The target was a SnoaL-like domain-containing protein from Bacteroidota, or possibly a single domain of it, and the binder was a nanobody. Every structure and every change in binding described here was computed, and none was measured.

The target's sequence was: MENLKTFFQELYYNFNTRKIDLVIARMTDDVKWANGMEGGYVFRHKGVKEYWTRQFTMIRSNVTPLEIEQEKDLVKIKVHQVVHDLNETLLSDEIVYHYFRMRGDRIAGFDIGKAP

The starting nanobody was: QVQLQESGGGLVQAGGSLRLSCAASAALSSFYMVGWYRQAPGKERAAAAAAFSNGNTSAADSVKGRFTISRDNAKNTVYLQMNSLKPEDTAVYYCAAADRETHSVKYWGQGTQVTVSS

Predicted starting complex, target first:
């Protein structure tokens, strides 16, 4: 497995620069991804891509990983999340926790704010 | 448990206006975001407009310039002013609120029907 810090630094960089196909390529085929904007979850690569496409019509989220911890297949990341609208008006600037369930070298699950 | 109650839906001719209200059973400051979502026939539910705790708002491209979300903290109420309505705006409109801890939508209203006739 690639270094954990490098893996997630690259993941968030690709998300922040809207290279979402590169982010999705790091997910398992059956990924379960928290749908913060609409509640519940989206599933599989198509579900995640459609969700982010909808999200980008309203906001721009920039997420910086600060601290990374791993226990077995669960990765907990403290992130600084800054959200703007499409005209660069600040909507949110907060610390939040991201939780990733790994399967091998790919992400199988994602949750926000609390562990699964 | 938080309750969200929508009102103000109805039938309107194209070009007209409606104002939707969403009364919350808790202070609006207790949410990360309160927003309006809509589901047109045969479509998935989609975000239309959102108000964040800092007072700033966002809107989907499809309604930008026509819909305005606002809030009255004293009444725990969020409004959606819909102007220049088009037949494609016909949908059930839902109020939703996101939890502060998870930044995720957790509470939904029952929905209110808006029908825009040509």
């Amino acid at each position: 497995m690639e270094n954990l810090k490098t893996f997630f630094q690259e993941l968030y960089y690709n998300f922040n620069t809207r290279k979402i196909d590169l982010v999705i390529a790091r997910m398992t085929d059956d990924v379960k991804w928290a749908n913060g904007m609409e509640g519940g979850y989206v599933f599989r690569h198509k579900g995640v891509k459609e969700y982010w496409t909808r999200q980008f019509t309203m906001i721009r989220s920039n997420v910086t990983p600060l601290e990374i911890e791993q226990e077995k297949d669960l990765v907990k990341i403290k992130v600084h999340q800054v959200v703007h609208d499409l005209n660069e008006t600040l909507l949110s600037d907060e610390i939040v926790y991201h939780y990733f369930r790994m399967r091998g070298d790919r992400i199988a699950g994602f949750d926000i704010g609390k562990a699964p | 448990q938080v309750q969200l109650q929508e009102s103000g839906g109805g039938l309107v001719q194209a070009g007209g206006s409606l104002r939707l209200s969403c009364a919350a059973s808790a202070a609006l400051s207790s949410f990360y975001m309160v927003g309006w979502y809509r589901q047109a026939p045969g479509k998935e539910r989609a975000a239309a407009a959102a108000a964040f705790s800092n007072g700033n708002t966002s809107a989907a491209d499809s309604v930008k310039g026509r819909f305005t979300i606002s809030r009255d903290n004293a009444k725990n109420t969020v409004y959606l002013q819909m102007n220049s309505l088009k037949p494609e705006d016909t949908a059930v409109y839902y109020c939703a609120a996101a939890d502060r801890e998870t930044h995720s939508v957790k509470y939904w209203g029952q929905g209110t029907q808006v029908t825009v006739s040509s």

Residues were numbered sequentially along each chain, with no antibody scheme. The site on the target took in a stretch from G36 to G39, the helical M58, a loop and strand running from T89 to V96, and I112 to K114. The nanobody reached it with all three CDRs and part of its framework. Each mutant was made from the best design so far and compared with it.

The first mutant, T57I, was predicted to bind far more weakly. The binder's T57, in CDR2, had only brushed the target's D85 and L91, and with isoleucine there the nanobody could not be placed reliably. Such slight contacts did not explain so large a loss.

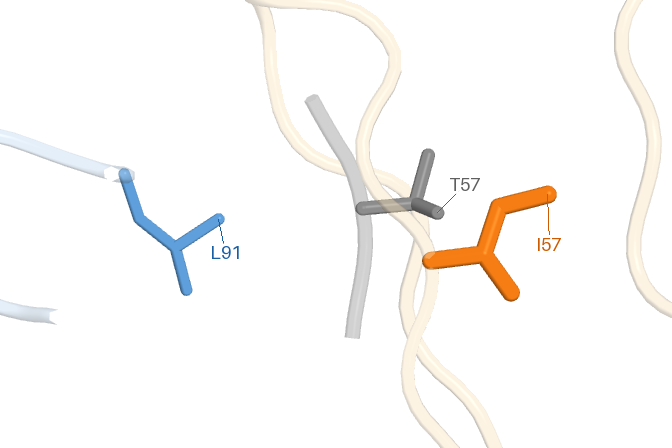
T57I beside the target's L91, with the old side chain gray, the new one orange and target residues blue, as in all the close-ups. Dashes in these pictures mark polar contacts in a single prediction; only those that persist from model to model count as bonds in the text.

With F52S, also in CDR2, predicted affinity fell sharply. The binder's phenylalanine had rested against the target's L91, and the mutant had no dependable pose. A small, polar serine probably could not replace a broad aromatic surface against that leucine.

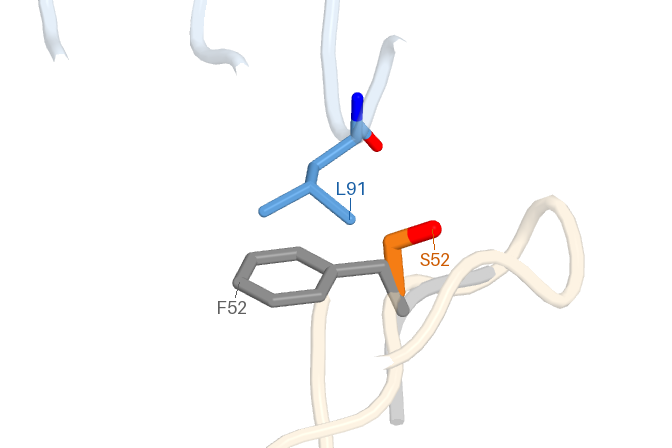
F52S near the target's L91, laid onto the earlier design's pose.

Next came H103F and S104G together in CDR3, and the pair came out far behind in the prediction. The binder's H103 had hydrogen-bonded to the target's E94 and lain against E94 and V96, while its S104 had touched the target's G36. No trustworthy complex emerged, and this mutant could not show which substitution was responsible.

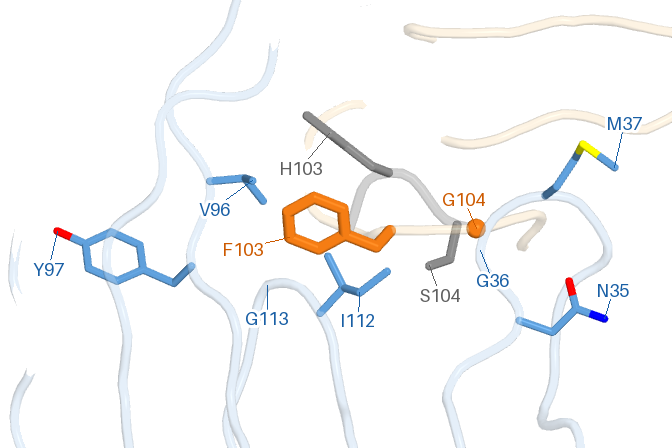
H103F and S104G near the target's G36, V96 and I112, laid onto the earlier pose.

H103L on its own was predicted to bind far more tightly. Leucine gave up the hydrogen bond to the target's E94 but still lay against E94 and V96, so that bond was evidently dispensable. A likely reading was that a nonpolar side chain suited the valine and the carbon stem of the glutamate, without histidine's cost of shedding water. This became the best design so far.

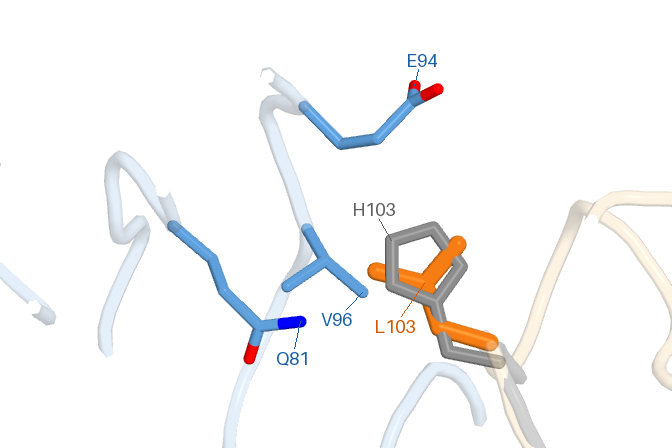
H103L with the target's Q81, E94 and V96.

V105Q, further along CDR3, underperformed badly in silico. The binder's V105 had made a backbone-to-backbone hydrogen bond with the target's G36 and nestled against M37 and E38. The mutant's position on the target was uncertain. Glutamine could in principle make the same backbone bond, so the side chain was the suspect: a compact, branched valine may both fit here and keep the chain extended.

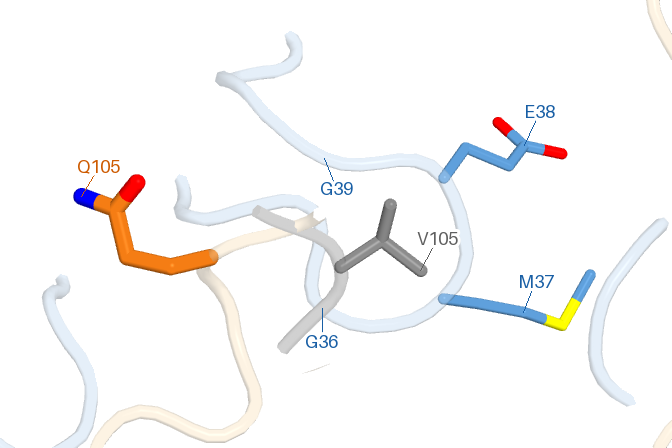
V105Q against the target's G36 to G39, laid onto the earlier pose.

E101L, in the same loop, was predicted to weaken binding greatly. The binder's glutamate had lain along the target's K114 and formed a salt bridge with it, and the leucine version found no convincing placement. Whether the cause was the missing charge or the arrival of a bulky, wholly nonpolar group beside a lysine could not be told from this mutant.

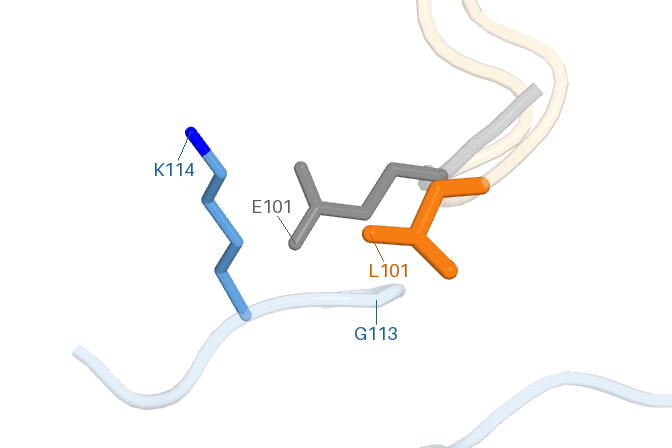
E101L near the target's G113 and K114, laid onto the earlier pose.

Then S104G was tried with leucine at 103, and predicted affinity dropped steeply. The binder's serine had touched the target's G36, and without it the pose was unreliable. Glycine removes the side chain and loosens the backbone, perhaps unsettling the neighbouring bond from the binder's V105. This substitution might therefore have been enough to sink the earlier pair, leaving phenylalanine at 103 unjudged.

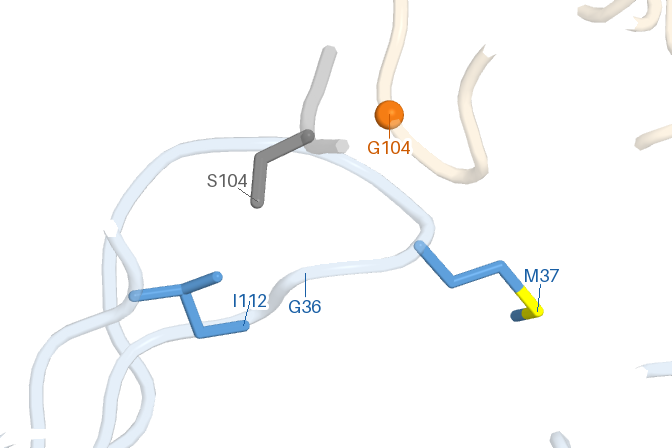
S104G with the target's G36, M37 and I112.

Back in CDR2, F52I with N54Q was predicted to bind much more weakly. The binder's F52 had covered the target's L91, and its N54 had hydrogen-bonded to the backbone of the target's L90. Both replacements kept the general chemistry, one nonpolar and one an amide, yet no clear binding mode remained. Shape or reach probably mattered at one position or both.

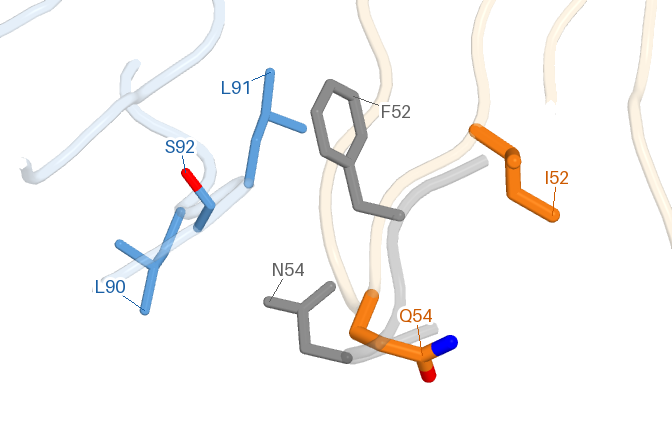
F52I and N54Q near the target's L90, L91 and S92, laid onto the earlier pose.

T102Y came out well behind in the prediction. The binder's T102, in CDR3, had sat against the target's I112, and the tyrosine mutant could not be positioned with any confidence. The large ring may have been a poor match for a spot that had accommodated a short, branched side chain.

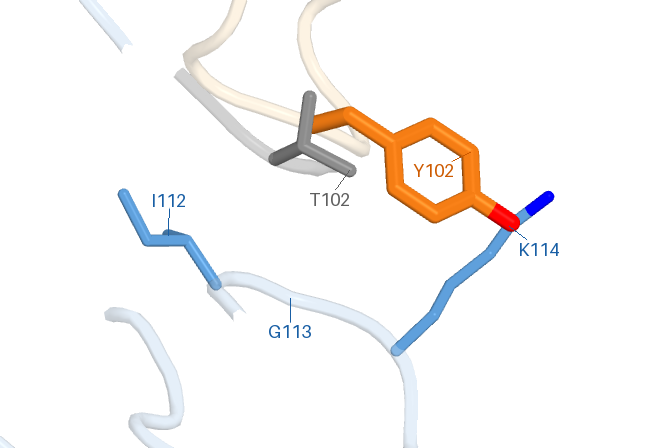
T102Y near the target's I112, G113 and K114, laid onto the earlier pose.

F52A was predicted to weaken binding severely, and it too left the complex ill defined. Alanine is nonpolar but has only a methyl group to offer the target's L91. That suggested serine's polarity had not been the whole problem, and that the missing ring mattered.

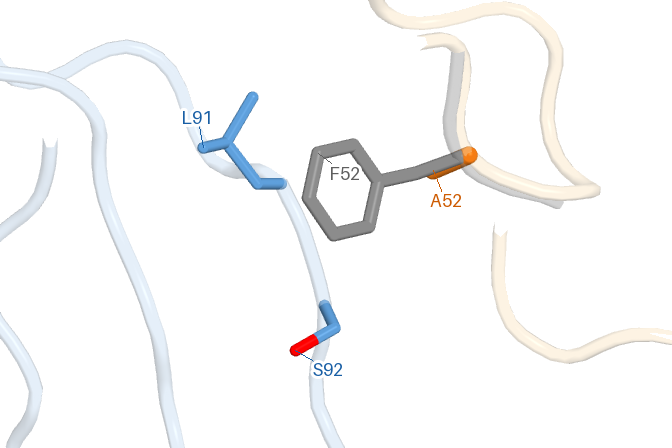
F52A near the target's L91 and S92, laid onto the earlier pose.

With T102L, predicted affinity fell a long way. Leucine might seem a natural partner for the target's I112, which the binder's threonine had touched, but no reliable pose resulted. Greater hydrophobicity was not enough, and threonine's size, its branching close to the backbone or its hydroxyl may have counted for more.

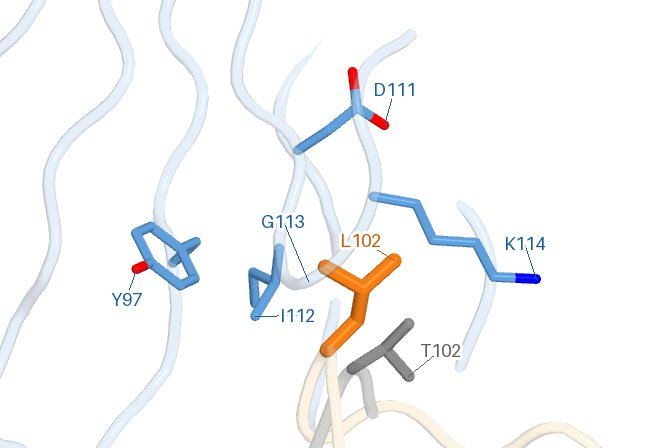
T102L near the target's Y97, I112 and K114, laid onto the earlier pose.

N54P underperformed by a wide margin in silico. The binder's asparagine had hydrogen-bonded to the backbone of the target's L90, and the mutant had no settled position. Proline cannot donate a hydrogen bond and restricts the backbone, so it may have both removed that link and distorted the CDR2 turn.

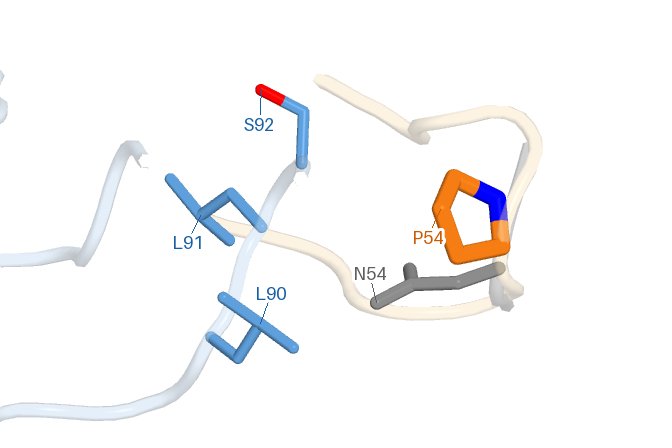
N54P near the target's L90, L91 and S92, laid onto the earlier pose.

In CDR1, Y32W was predicted to bind far more weakly. The binder's tyrosine had hydrogen-bonded to the target's S92 while lying across S92 and E94. With tryptophan the arrangement became doubtful. Being aromatic did not suffice, plausibly because the larger ring lacks tyrosine's hydroxyl and sits differently on the strand.

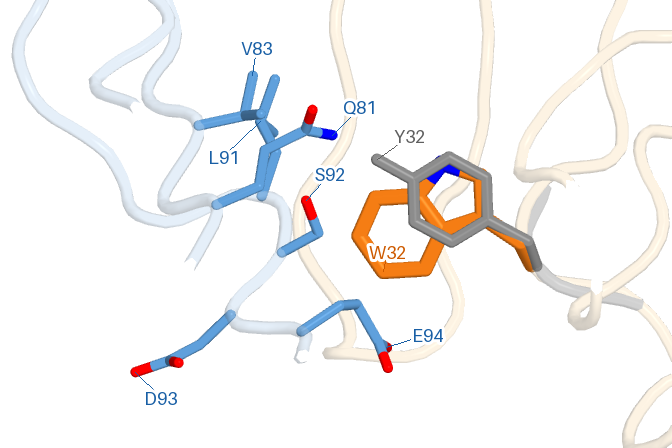
Y32W near the target's Q81, S92 and E94, laid onto the earlier pose.

R100Y and T102H, both in CDR3, together came out far behind in the prediction. The binder's R100, salt-bridged to the target's E94 at the start, only grazed it in this design, while the binder's T102 met the target's I112. No credible complex was obtained. The result fitted the earlier sensitivity of position 102, but the arginine's share could not be separated out.

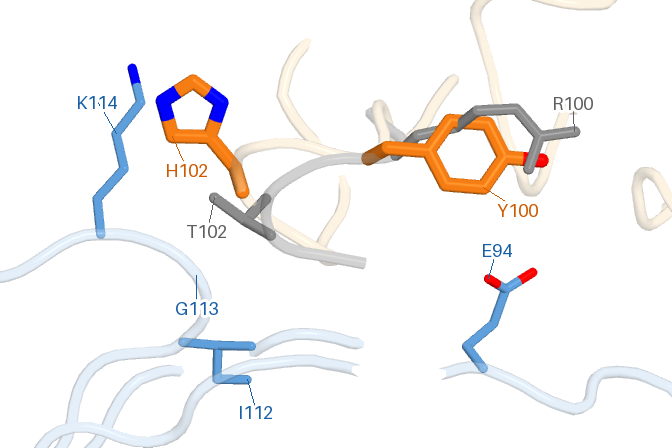
R100Y and T102H near the target's E94, I112 and K114, laid onto the earlier pose.

M33F in CDR1, combined with K106T in CDR3, was predicted to strengthen binding. The binder's M33 had made no consistent contact, whereas phenylalanine just reached the target's M37. The binder's K106 had held a positive charge close to the target's K114, and threonine removed it without gaining a lasting contact. Relief of that repulsion, the light nonpolar touch, or both could have helped. The two substitutions were carried forward in the best design so far.

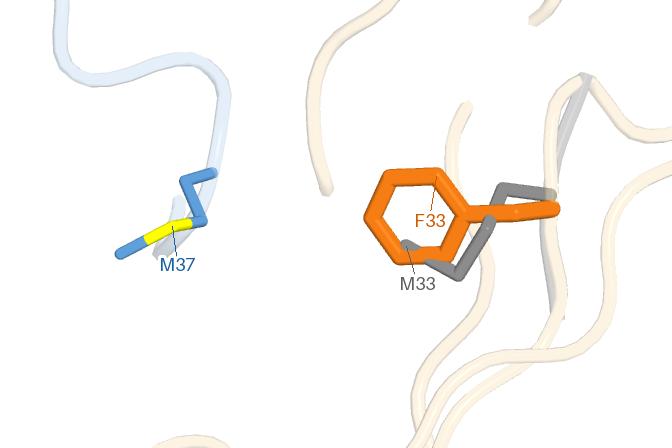
M33F with the target's M37.

S58V, in CDR2, outperformed that design in silico. The binder's serine had scarcely reached the target's M58 and L91, while valine settled against both. Adding nonpolar surface between a methionine and a leucine was the likely benefit, and it apparently outweighed the loss of a contact between the binder's V105 and the target's M37. The valine stayed in the best design so far.

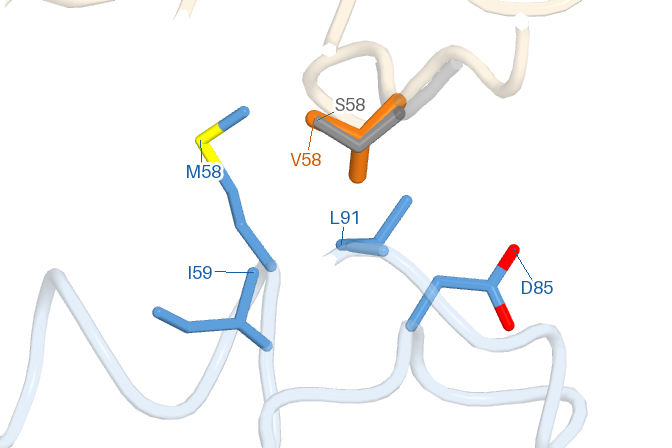
S58V with the target's M58, I59, D85 and L91.

E101T left predicted affinity essentially unchanged. Threonine still lay against the target's K114, although the salt bridge was gone, so that bridge was not essential in this design. Leucine's earlier loss may have reflected its bulk or lack of polarity, though the nanobody had changed since then, notably by losing K106. With no gain, the glutamate was retained.

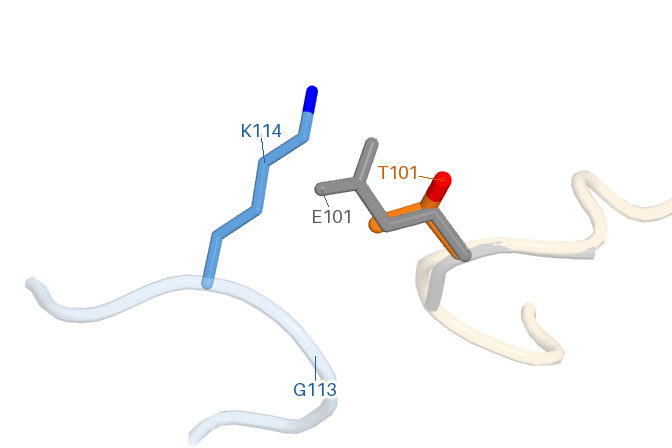
E101T with the target's G113 and K114.

T102N with S104N was predicted to bind much more weakly. The binder's T102 had sat against the target's I112 and K114, but asparagine only skimmed I112 and G113. The binder's N104 kept the contact with the target's G36, while its V105 lost touch with the target's G39. CDR3 seemed to be seated less snugly, though neither substitution could be blamed alone.

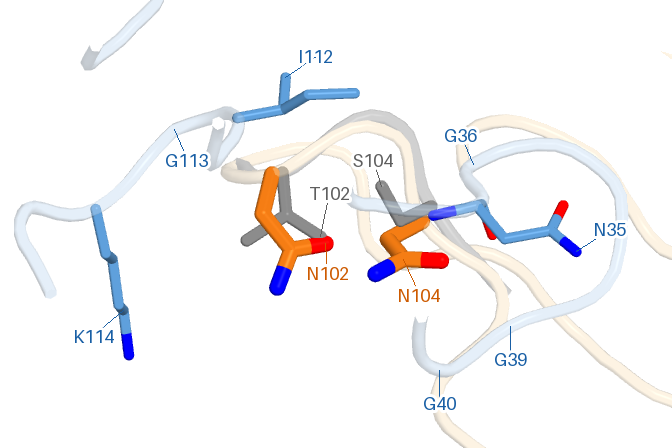
T102N and S104N with the target's G36, G39, I112 and K114.

With F52R, predicted affinity fell heavily. The binder's phenylalanine had again been lying against the target's L91, and arginine gave no well-defined complex. A long, flexible, charged side chain was presumably no better a stand-in for the flat, nonpolar ring than the small ones had been.

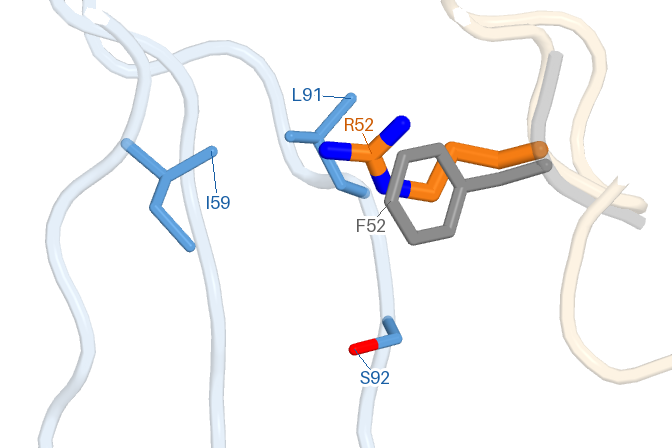
F52R near the target's I59, L91 and S92, laid onto the earlier pose.

The best design overall therefore carried M33F, S58V, H103L and K106T. It was predicted to bind far more tightly than the starting nanobody, and its interface was modelled with confidence.

Its sequence was: QVQLQESGGGLVQAGGSLRLSCAASAALSSFYFVGWYRQAPGKERAAAAAAFSNGNTVAADSVKGRFTISRDNAKNTVYLQMNSLKPEDTAVYYCAAADRETLSVTYWGQGTQVTVSS

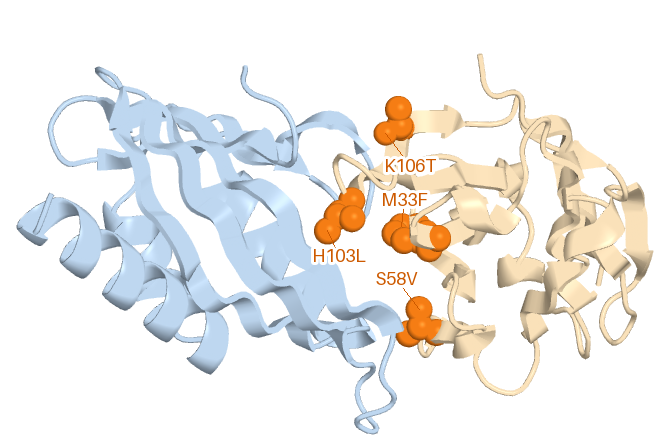
The whole final complex, with the target pale blue, the binder pale orange and the side chains that differ from the start as orange spheres.

So what did this target want from a binder? The predictions favored nonpolar side chains of the right shape on its nonpolar patches: the binder's F52 on the target's L91, V58 against the target's M58 and L91, and L103 against the target's E94 and V96. They also favored phenylalanine at binder position 33 together with a neutral residue at 106, tested only as a pair.

Polar contacts framed those patches. The binder's Y32 hydrogen-bonded to the target's Q81 and S92, its N54 and N56 to the backbone of L90, and its Y37 to the backbone of M37. In CDR3, the predictions favored keeping compact side chains: T102 against the target's I112 and K114, S104 against G36, and V105 with its backbone bonded to that same glycine. The binder's R100 and E101 formed salt bridges with the target's E94 and K114, respectively, although threonine served about as well at 101.

The predictions argued against small or charged replacements for the binder's F52, and against tryptophan at 32, proline at 54, isoleucine at 57, leucine at 101, larger side chains at 102, glycine at 104 and glutamine at 105. Above all, they favored adding nonpolar surface selectively, where a nonpolar partner lay within reach and the existing fit could be kept.